Designing a minibinder against a bacterial response regulator

The target, a response regulator from Betaproteobacteria, has this sequence: MAGHRVLLVEDNALNQELATDLLGDVGLQPELAANGAEAVAAVQRKRYDLILMDVQMPVIDGLEATRRVRLLPGYEETPILATTASAFEEDRKRCLEAGMDDFVAKPIDPALLRGALARWLP

The starting binder, 91 residues long, has this one: MSKLSEEVIEKLEKVGDYNPELIDILKKIDDNPKKLSKKDKKIISKFLDYFEGDNGFEYFKEKLGDIDKETYRKMKIMLYLILRLLKRYNQ

Computed backbone of the complex, before any changes:
């Protein structure tokens, strides 16, 4: 997994630190975006192999950010994993419809994150 | 701030009403988690051990009002993740 470029989109400083720490276990150092607008700007400047996208963010939320990213050339298939407080069926449907590929509940369970990364980062 | 992180932290702060050392730790985390010390790590460890105890869920349900096992598990995961950060920052 080392060598893959990961974008972590998260507006909360503690959650940024926690997710960055967990990604370090598998040799990943994420680049950070603090909101949906920063995420869209970041993907326009660099190619990422995977995006961890917080669903609830101010200004541009994770669903809208994902829709915008999916319109960019080269991001049609890039794994976008939702990080979300809720896994209710309606929330999952909305995430899938926006173009997200999978889900990681918060607070992030380290084993579940590793499993998701293994599925999406060959 | 994510809603879940705030909600879990608020519940941990209510536990702190019975444990002022936990309140101090949560305030330091909010300000700058790198200010946390070895003593703070031991306090977090003790709370995590208590969560693993046989009566932990019933104790916290009594102290926090009606919480479910999913919320209790999320509090435990949050404490564990905070402890991981503290161990890395204070080596």
């Amino acid at each position: 997994m080392a060598g893959h470029r990961v974008l972590l989109v998260e507006d909360n400083a503690l959650n940024q630190e926690l997710a960055t720490d967990l990604l370090g276990d598998v040799g990943l150092q994420p680049e950070l975006a603090a909101n949906g607008a920063e995420a869209v700007a970041a993907v326009q400047r660099k190619r990422y192999d995977l995006i961890l996208m917080d669903v609830q963010m101010p200004v541009i939320d994770g669903l809208e950010a994902t829709r915008r990213v999916r319109l960019l050339p080269g991001y049609e298939e890039t794994p976008i994993l939702a990080t979300t407080a809720s896994a209710f069926e309606e929330d999952r449907k909305r995430c899938l419809e926006a173009g997200m590929d999978d889900f990681v509940a918060k607070p992030i369970d380290p084993a579940l994150l590793r499993g998701a990364l293994a599925r999406w980062l060959p | 701030m994510s809603k879940l992180s705030e909600e879990v932290i608020e519940k941990l702060e209510k536990v702190g009403d019975y444990n002022p050392e936990l309140i101090d730790i949560l305030k330091k985390i909010d300000d700058n988690p790198k200010k946390l010390s070895k003593k703070d790590k031991k306090i977090i460890s003790k709370f995590l051990d208590y969560f693993e105890g046989d009566n932990g869920f019933e104790y916290f349900k009594e102290k926090l009002g009606d919480i479910d096992k999913e919320t209790y598990r999320k509090m435990k995961i949050m404490l564990y993740l905070i402890l991981r950060l503290l161990k890395r920052y204070n080596q």

The target site combines helical residues, including Leu14, Glu17, Leu18, Asp21, Leu22, Asp25 and Pro110, with loop residues such as Asn12, Ala85 and Lys106 to Asp109. It presents nonpolar leucines and prolines beside a row of acids, and the binder meets it mainly with its fifth helix and its amino terminus. All structures and binding changes here are computed predictions, not experimental observations. Each design is compared with the parent sequence, the best one so far.

Met78→Pro in the binder weakens predicted binding. The methionine, in the fifth helix, only grazes target Leu18 and Pro107, and the variant cannot be placed on the target with confidence. Proline lacks the amide hydrogen that a helix needs, so the likely cost is a distortion of the main binding helix.

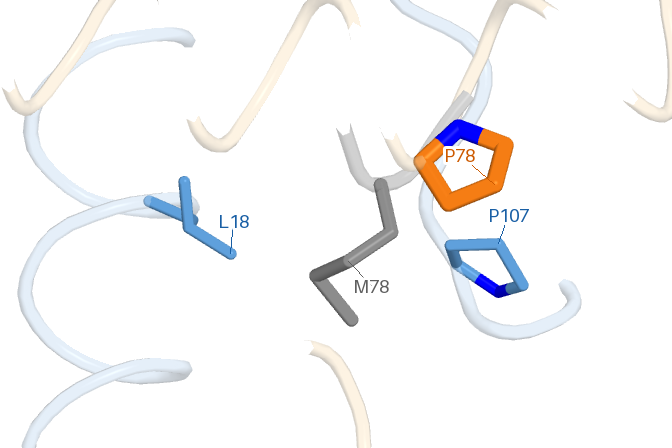
Met78→Pro beside target Leu18 and Pro107, with the old side chain gray, the new one orange and target residues blue. These views use one predicted model apiece and draw its polar contacts as dashes; the text goes by what most predictions agree on, which may be fewer bonds.

With Ser2→Ala + Leu81→Glu, predicted affinity falls sharply and the pose becomes uncertain. In the parent sequence, binder Ser2 hydrogen-bonds to target Lys106, while Leu81 rests against target Leu18, Leu22 and Pro110. Alanine cannot make that side-chain bond, and glutamate would bring a charge into nonpolar surroundings. Either could contribute.

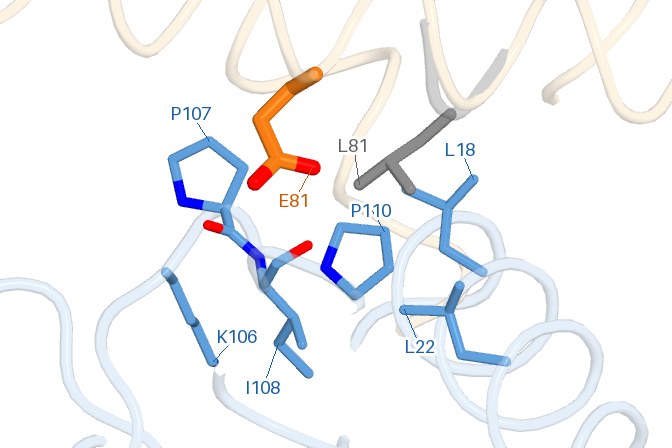
Leu81→Glu, laid onto the parent's pose, with target Leu18, Leu22 and Pro110.

Ile77→Val + Arg88→Ala gives a far poorer predicted binder, with no reliable placement. Binder Ile77 lies against target Pro107, and Arg88 forms salt bridges with target Asp21 and Asp25. Valine removes only one carbon, whereas alanine removes the charge altogether, which makes the arginine the likelier source of the loss.

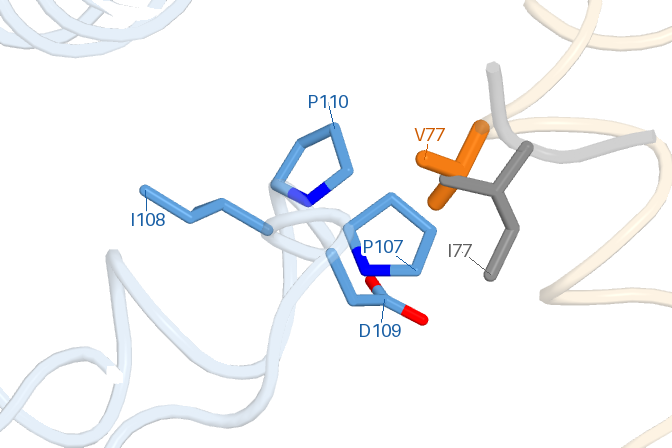
Ile77→Val near target Pro107 and Asp109.

Predicted binding is stronger with Lys3→Glu + Met78→Phe. Phe78 settles against target Pro107, which methionine hardly reached, while Glu3, in the first helix, touches target Gln56 more lightly than lysine did. Binder Ile77 gains contact with target Asp109, and Ile82 with Leu14 and Leu18. Meanwhile binder Leu4, Ser5 and Ile29 loosen from target Ala85, Asn15 and Leu14, respectively. Aromatic rings stack well on proline, which may explain the gain, though the substitutions are not tested apart. This design becomes the parent sequence.

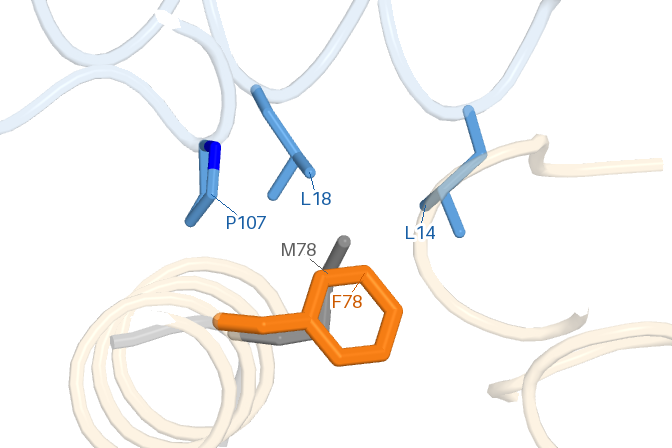
Met78→Phe with target Leu14, Leu18 and Pro107.

Ile29→Ala raises predicted affinity and is carried forward. At this position in the binder's second helix, both residues merely brush target Leu14, and binder Ile82 loses its contact with target Leu18. Alanine favors helices and takes little room, but the contacts do not explain the improvement.

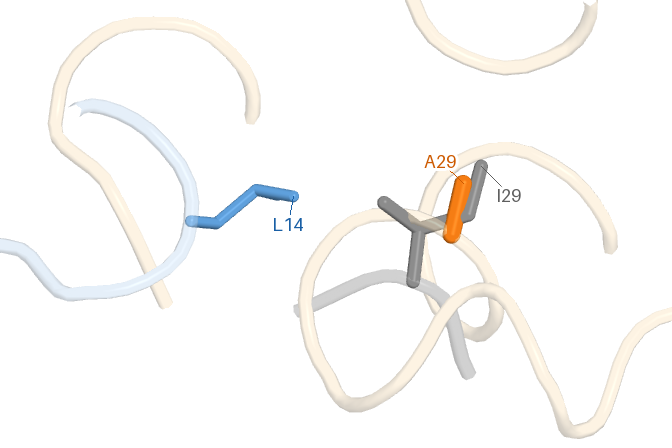
Ile29→Ala next to target Leu14.

Ser5→Ile + Lys74→Arg is predicted to destabilize the complex greatly. Binder Ser5, in the first helix, now has no steady partner, and isoleucine only skims target Leu14. Arg74, in the fifth helix, lies against target Pro107 as lysine did, while binder Arg84 loses touch with target Leu22. These small shifts hardly account for so large a loss.

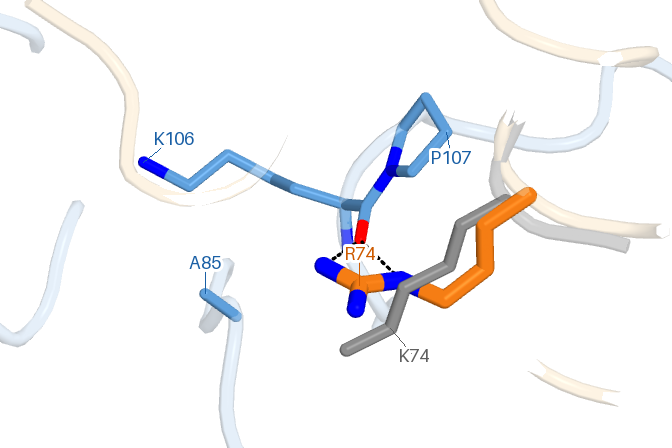
Lys74→Arg with target Ala85, Lys106 and Pro107.

For Ile77→Val + Leu85→His, predicted binding is much weaker and the pose is unresolved. Binder Ile77 contacts target Pro107 and Asp109, and Leu85 covers target Glu17 and Leu18. A polar imidazole may be a poor replacement for leucine over that surface, although the shorter valine could share the blame.

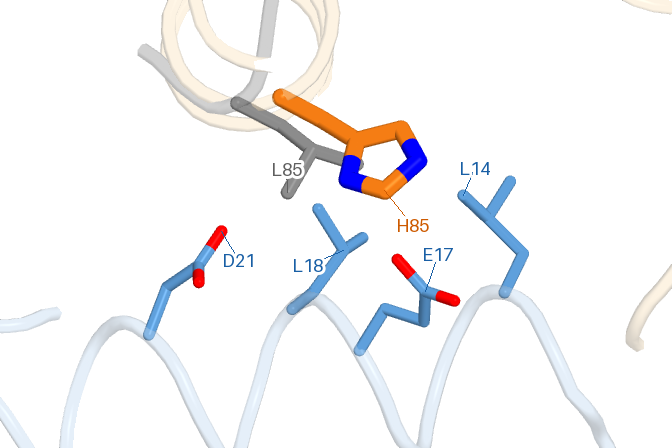
Leu85→His near target Glu17, Leu18 and Asp21.

Pro33→Ala + Arg88→Gly lowers predicted affinity steeply, leaving no dependable pose. Pro33, in a binder loop, sits against target Leu14, and Arg88 pairs with target Asp21. Glycine gives up the charge and tends to loosen a helix, while alanine may relax the loop. Arg88 has now been removed twice with large predicted losses, though never on its own.

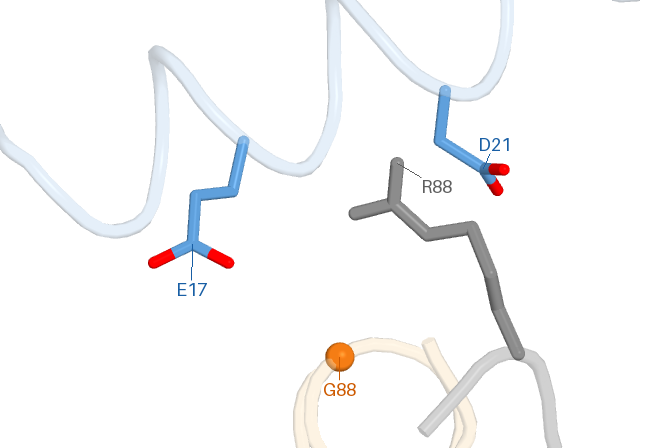
Arg88→Gly, laid onto the parent's pose, with target Glu17 and Asp21.

Ile77→Trp + Arg84→Glu is a much poorer predicted binder, and its position on the target is uncertain. Binder Arg84 forms salt bridges with target Asp21 and Asp25 and leans on Leu22, so a glutamate would be expected to turn attraction into repulsion. Tryptophan may also be too bulky for the space Ile77 occupies by target Pro107 and Asp109.

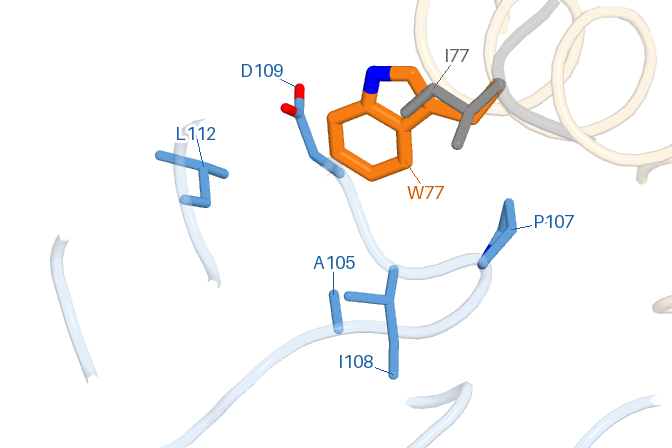
Ile77→Trp, laid onto the parent's pose, with target Pro107, Ile108 and Asp109.

Leu81→Met + Arg84→Lys weakens predicted binding greatly, again without a trustworthy pose. Both substitutions look conservative. However, methionine is more flexible than the leucine it replaces against target Leu18, Leu22 and Pro110, and lysine may span target Asp21 and Asp25 less well than arginine's broad guanidinium group. Preserving chemical class does not guarantee a fit.

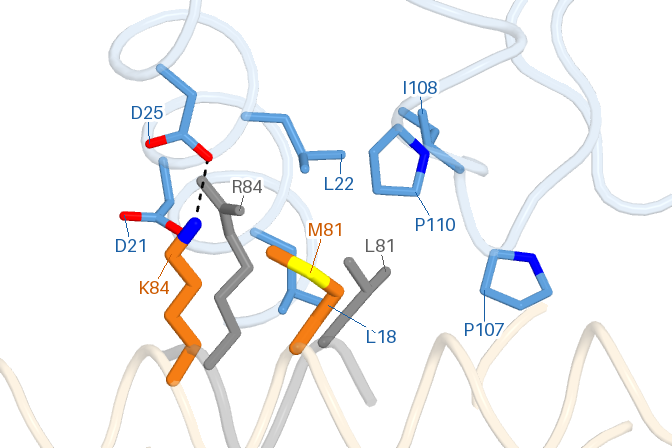
Leu81→Met + Arg84→Lys with target Leu18, Asp21, Leu22, Asp25 and Pro110.

Val8→Ile + Leu81→Asn is predicted to stabilize the complex, and becomes the parent sequence. Position 8, in the binder's first helix, has no lasting target contact with either residue. Asn81 trades leucine's nonpolar contacts for a hydrogen bond to the backbone of target Ile108. Binder Ser2 and Asp30 also engage target Asn12, and Ala29 closes on Leu14, while binder Tyr80 leaves target Pro110. A short, neutral amide may suit this spot because it finds a backbone partner without burying a charge, though Ile8 could help indirectly.

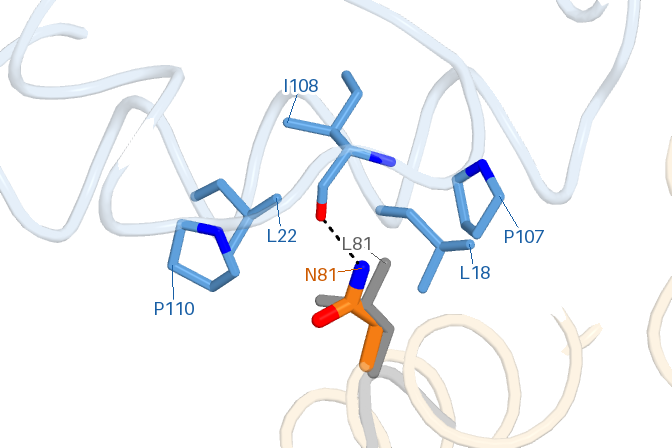
Leu81→Asn with target Leu18, Leu22, Ile108 and Pro110.

On this new parent sequence, Ser5→Ile + Lys74→Arg again makes predicted binding much weaker. Binder Lys74 now hydrogen-bonds to the backbone of target Ala85 as well as touching Pro107. Arginine keeps these contacts and adds a bond to the backbone of target Lys106. Serine and isoleucine both just graze target Leu14, from which binder Ile82 withdraws. An added hydrogen bond is thus no assurance of a better design.

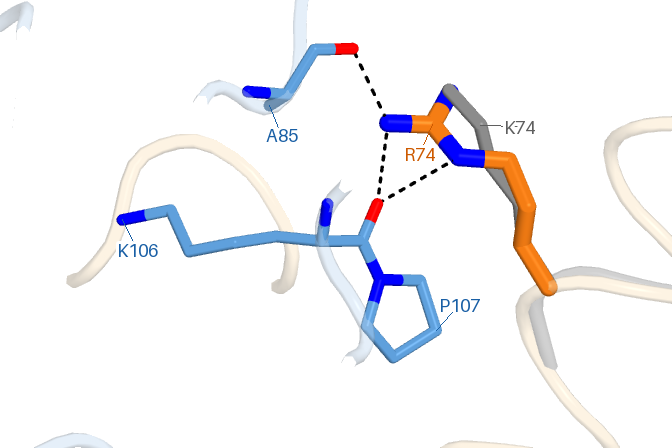
Lys74→Arg beside target Ala85, Lys106 and Pro107.

Predicted affinity drops heavily with Leu4→Met + Ala29→Lys, and no pose is well supported. Binder Leu4, in the first helix, nestles against target Lys106 and Pro107, and Ala29 meets target Leu14. A long, charged lysine may fit badly where shrinking the side chain helped earlier, but the methionine could matter too.

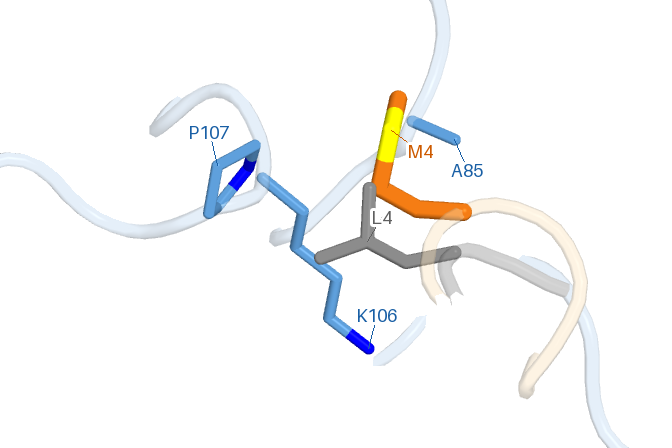
Leu4→Met with target Ala85, Lys106 and Pro107.

Ile77→Val + Arg84→His leaves predicted binding about the same, so the parent sequence stays. Val77 still reaches target Pro107. His84 replaces arginine's salt bridges with hydrogen bonds to the same target Asp21 and Asp25, without the Leu22 contact. This suggests that well-placed hydrogen-bond donors can serve in place of a full charge. It also points to the accompanying substitutions in the earlier Val77 designs as the main problem, although the parent has since changed.

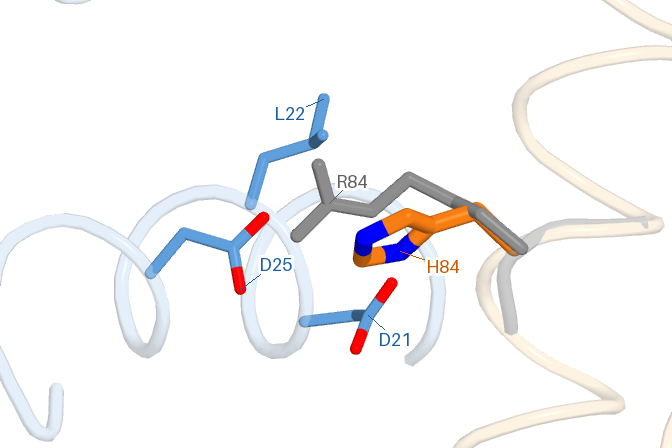
Arg84→His with target Asp21, Leu22 and Asp25.

Leu64→Val + Tyr80→Glu yields a better predicted binder, which becomes the parent sequence. Neither position 64, in the binder's fourth helix, nor position 80, in its fifth, has a steady target contact before or after. The contacts offer no explanation, and an effect on the binder's own fold is only a possibility.

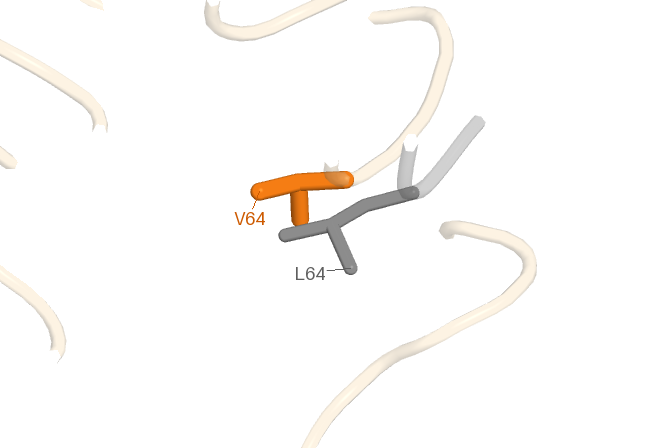
Leu64→Val, with no target residue close enough to be drawn.

With Asp54→Lys + Lys74→Arg, predicted affinity is essentially unchanged, and the design is not kept. Position 54, in a binder loop, makes no regular contact with the target. Arg74 again adds a bond to the backbone of target Lys106 while retaining the Ala85 and Pro107 contacts. Since arginine is tolerated here, Ser5→Ile is the likelier cause of the earlier losses.

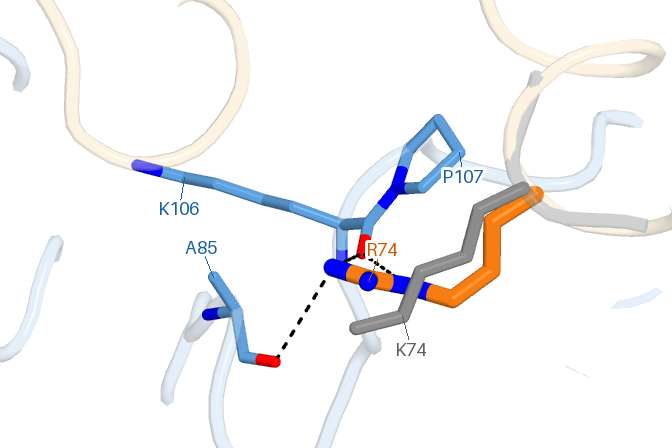
Lys74→Arg alongside target Ala85, Lys106 and Pro107.

The best design overall carries Lys3→Glu + Val8→Ile + Ile29→Ala + Leu64→Val + Met78→Phe + Tyr80→Glu + Leu81→Asn. Its predicted binding is far stronger than that of the starting binder, and its interface is modelled with confidence.

The final sequence is: MSELSEEIIEKLEKVGDYNPELIDILKKADDNPKKLSKKDKKIISKFLDYFEGDNGFEYFKEKVGDIDKETYRKMKIFLENILRLLKRYNQ

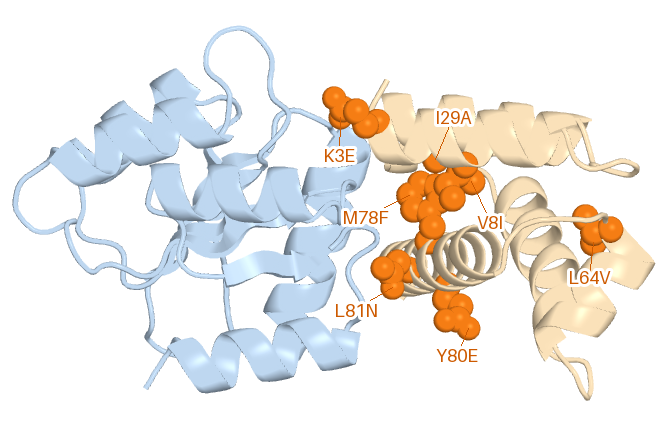
The final complex, with the target pale blue, the binder pale orange and side chains that differ from the start as orange spheres.

For this target, the predictions favor an intact fifth helix that covers the nonpolar surface and supplies partners for the acids beside it. Binder Phe78, Ile82 and Leu85 cover target Leu14 and Leu18 between them, while Phe78, Leu4 and isoleucine or valine at 77 surround target Pro107. Binder Asn81 and lysine or arginine at 74 bond to the target's loop backbone. Facing target Asp21 and Asp25, the predictions favor arginine or histidine at binder position 84 and arginine at 88, with Tyr89 bonding to target Glu17. Near target Leu14, they favor a small residue at binder position 29 and keeping Ser5 and Pro33.

They disfavor proline at binder position 78. With less certainty, because these substitutions come in pairs, they also disfavor removing Arg88 or introducing glutamate or methionine at 81, glutamate or lysine at 84, histidine at 85, tryptophan at 77, methionine at 4, isoleucine at 5 or lysine at 29.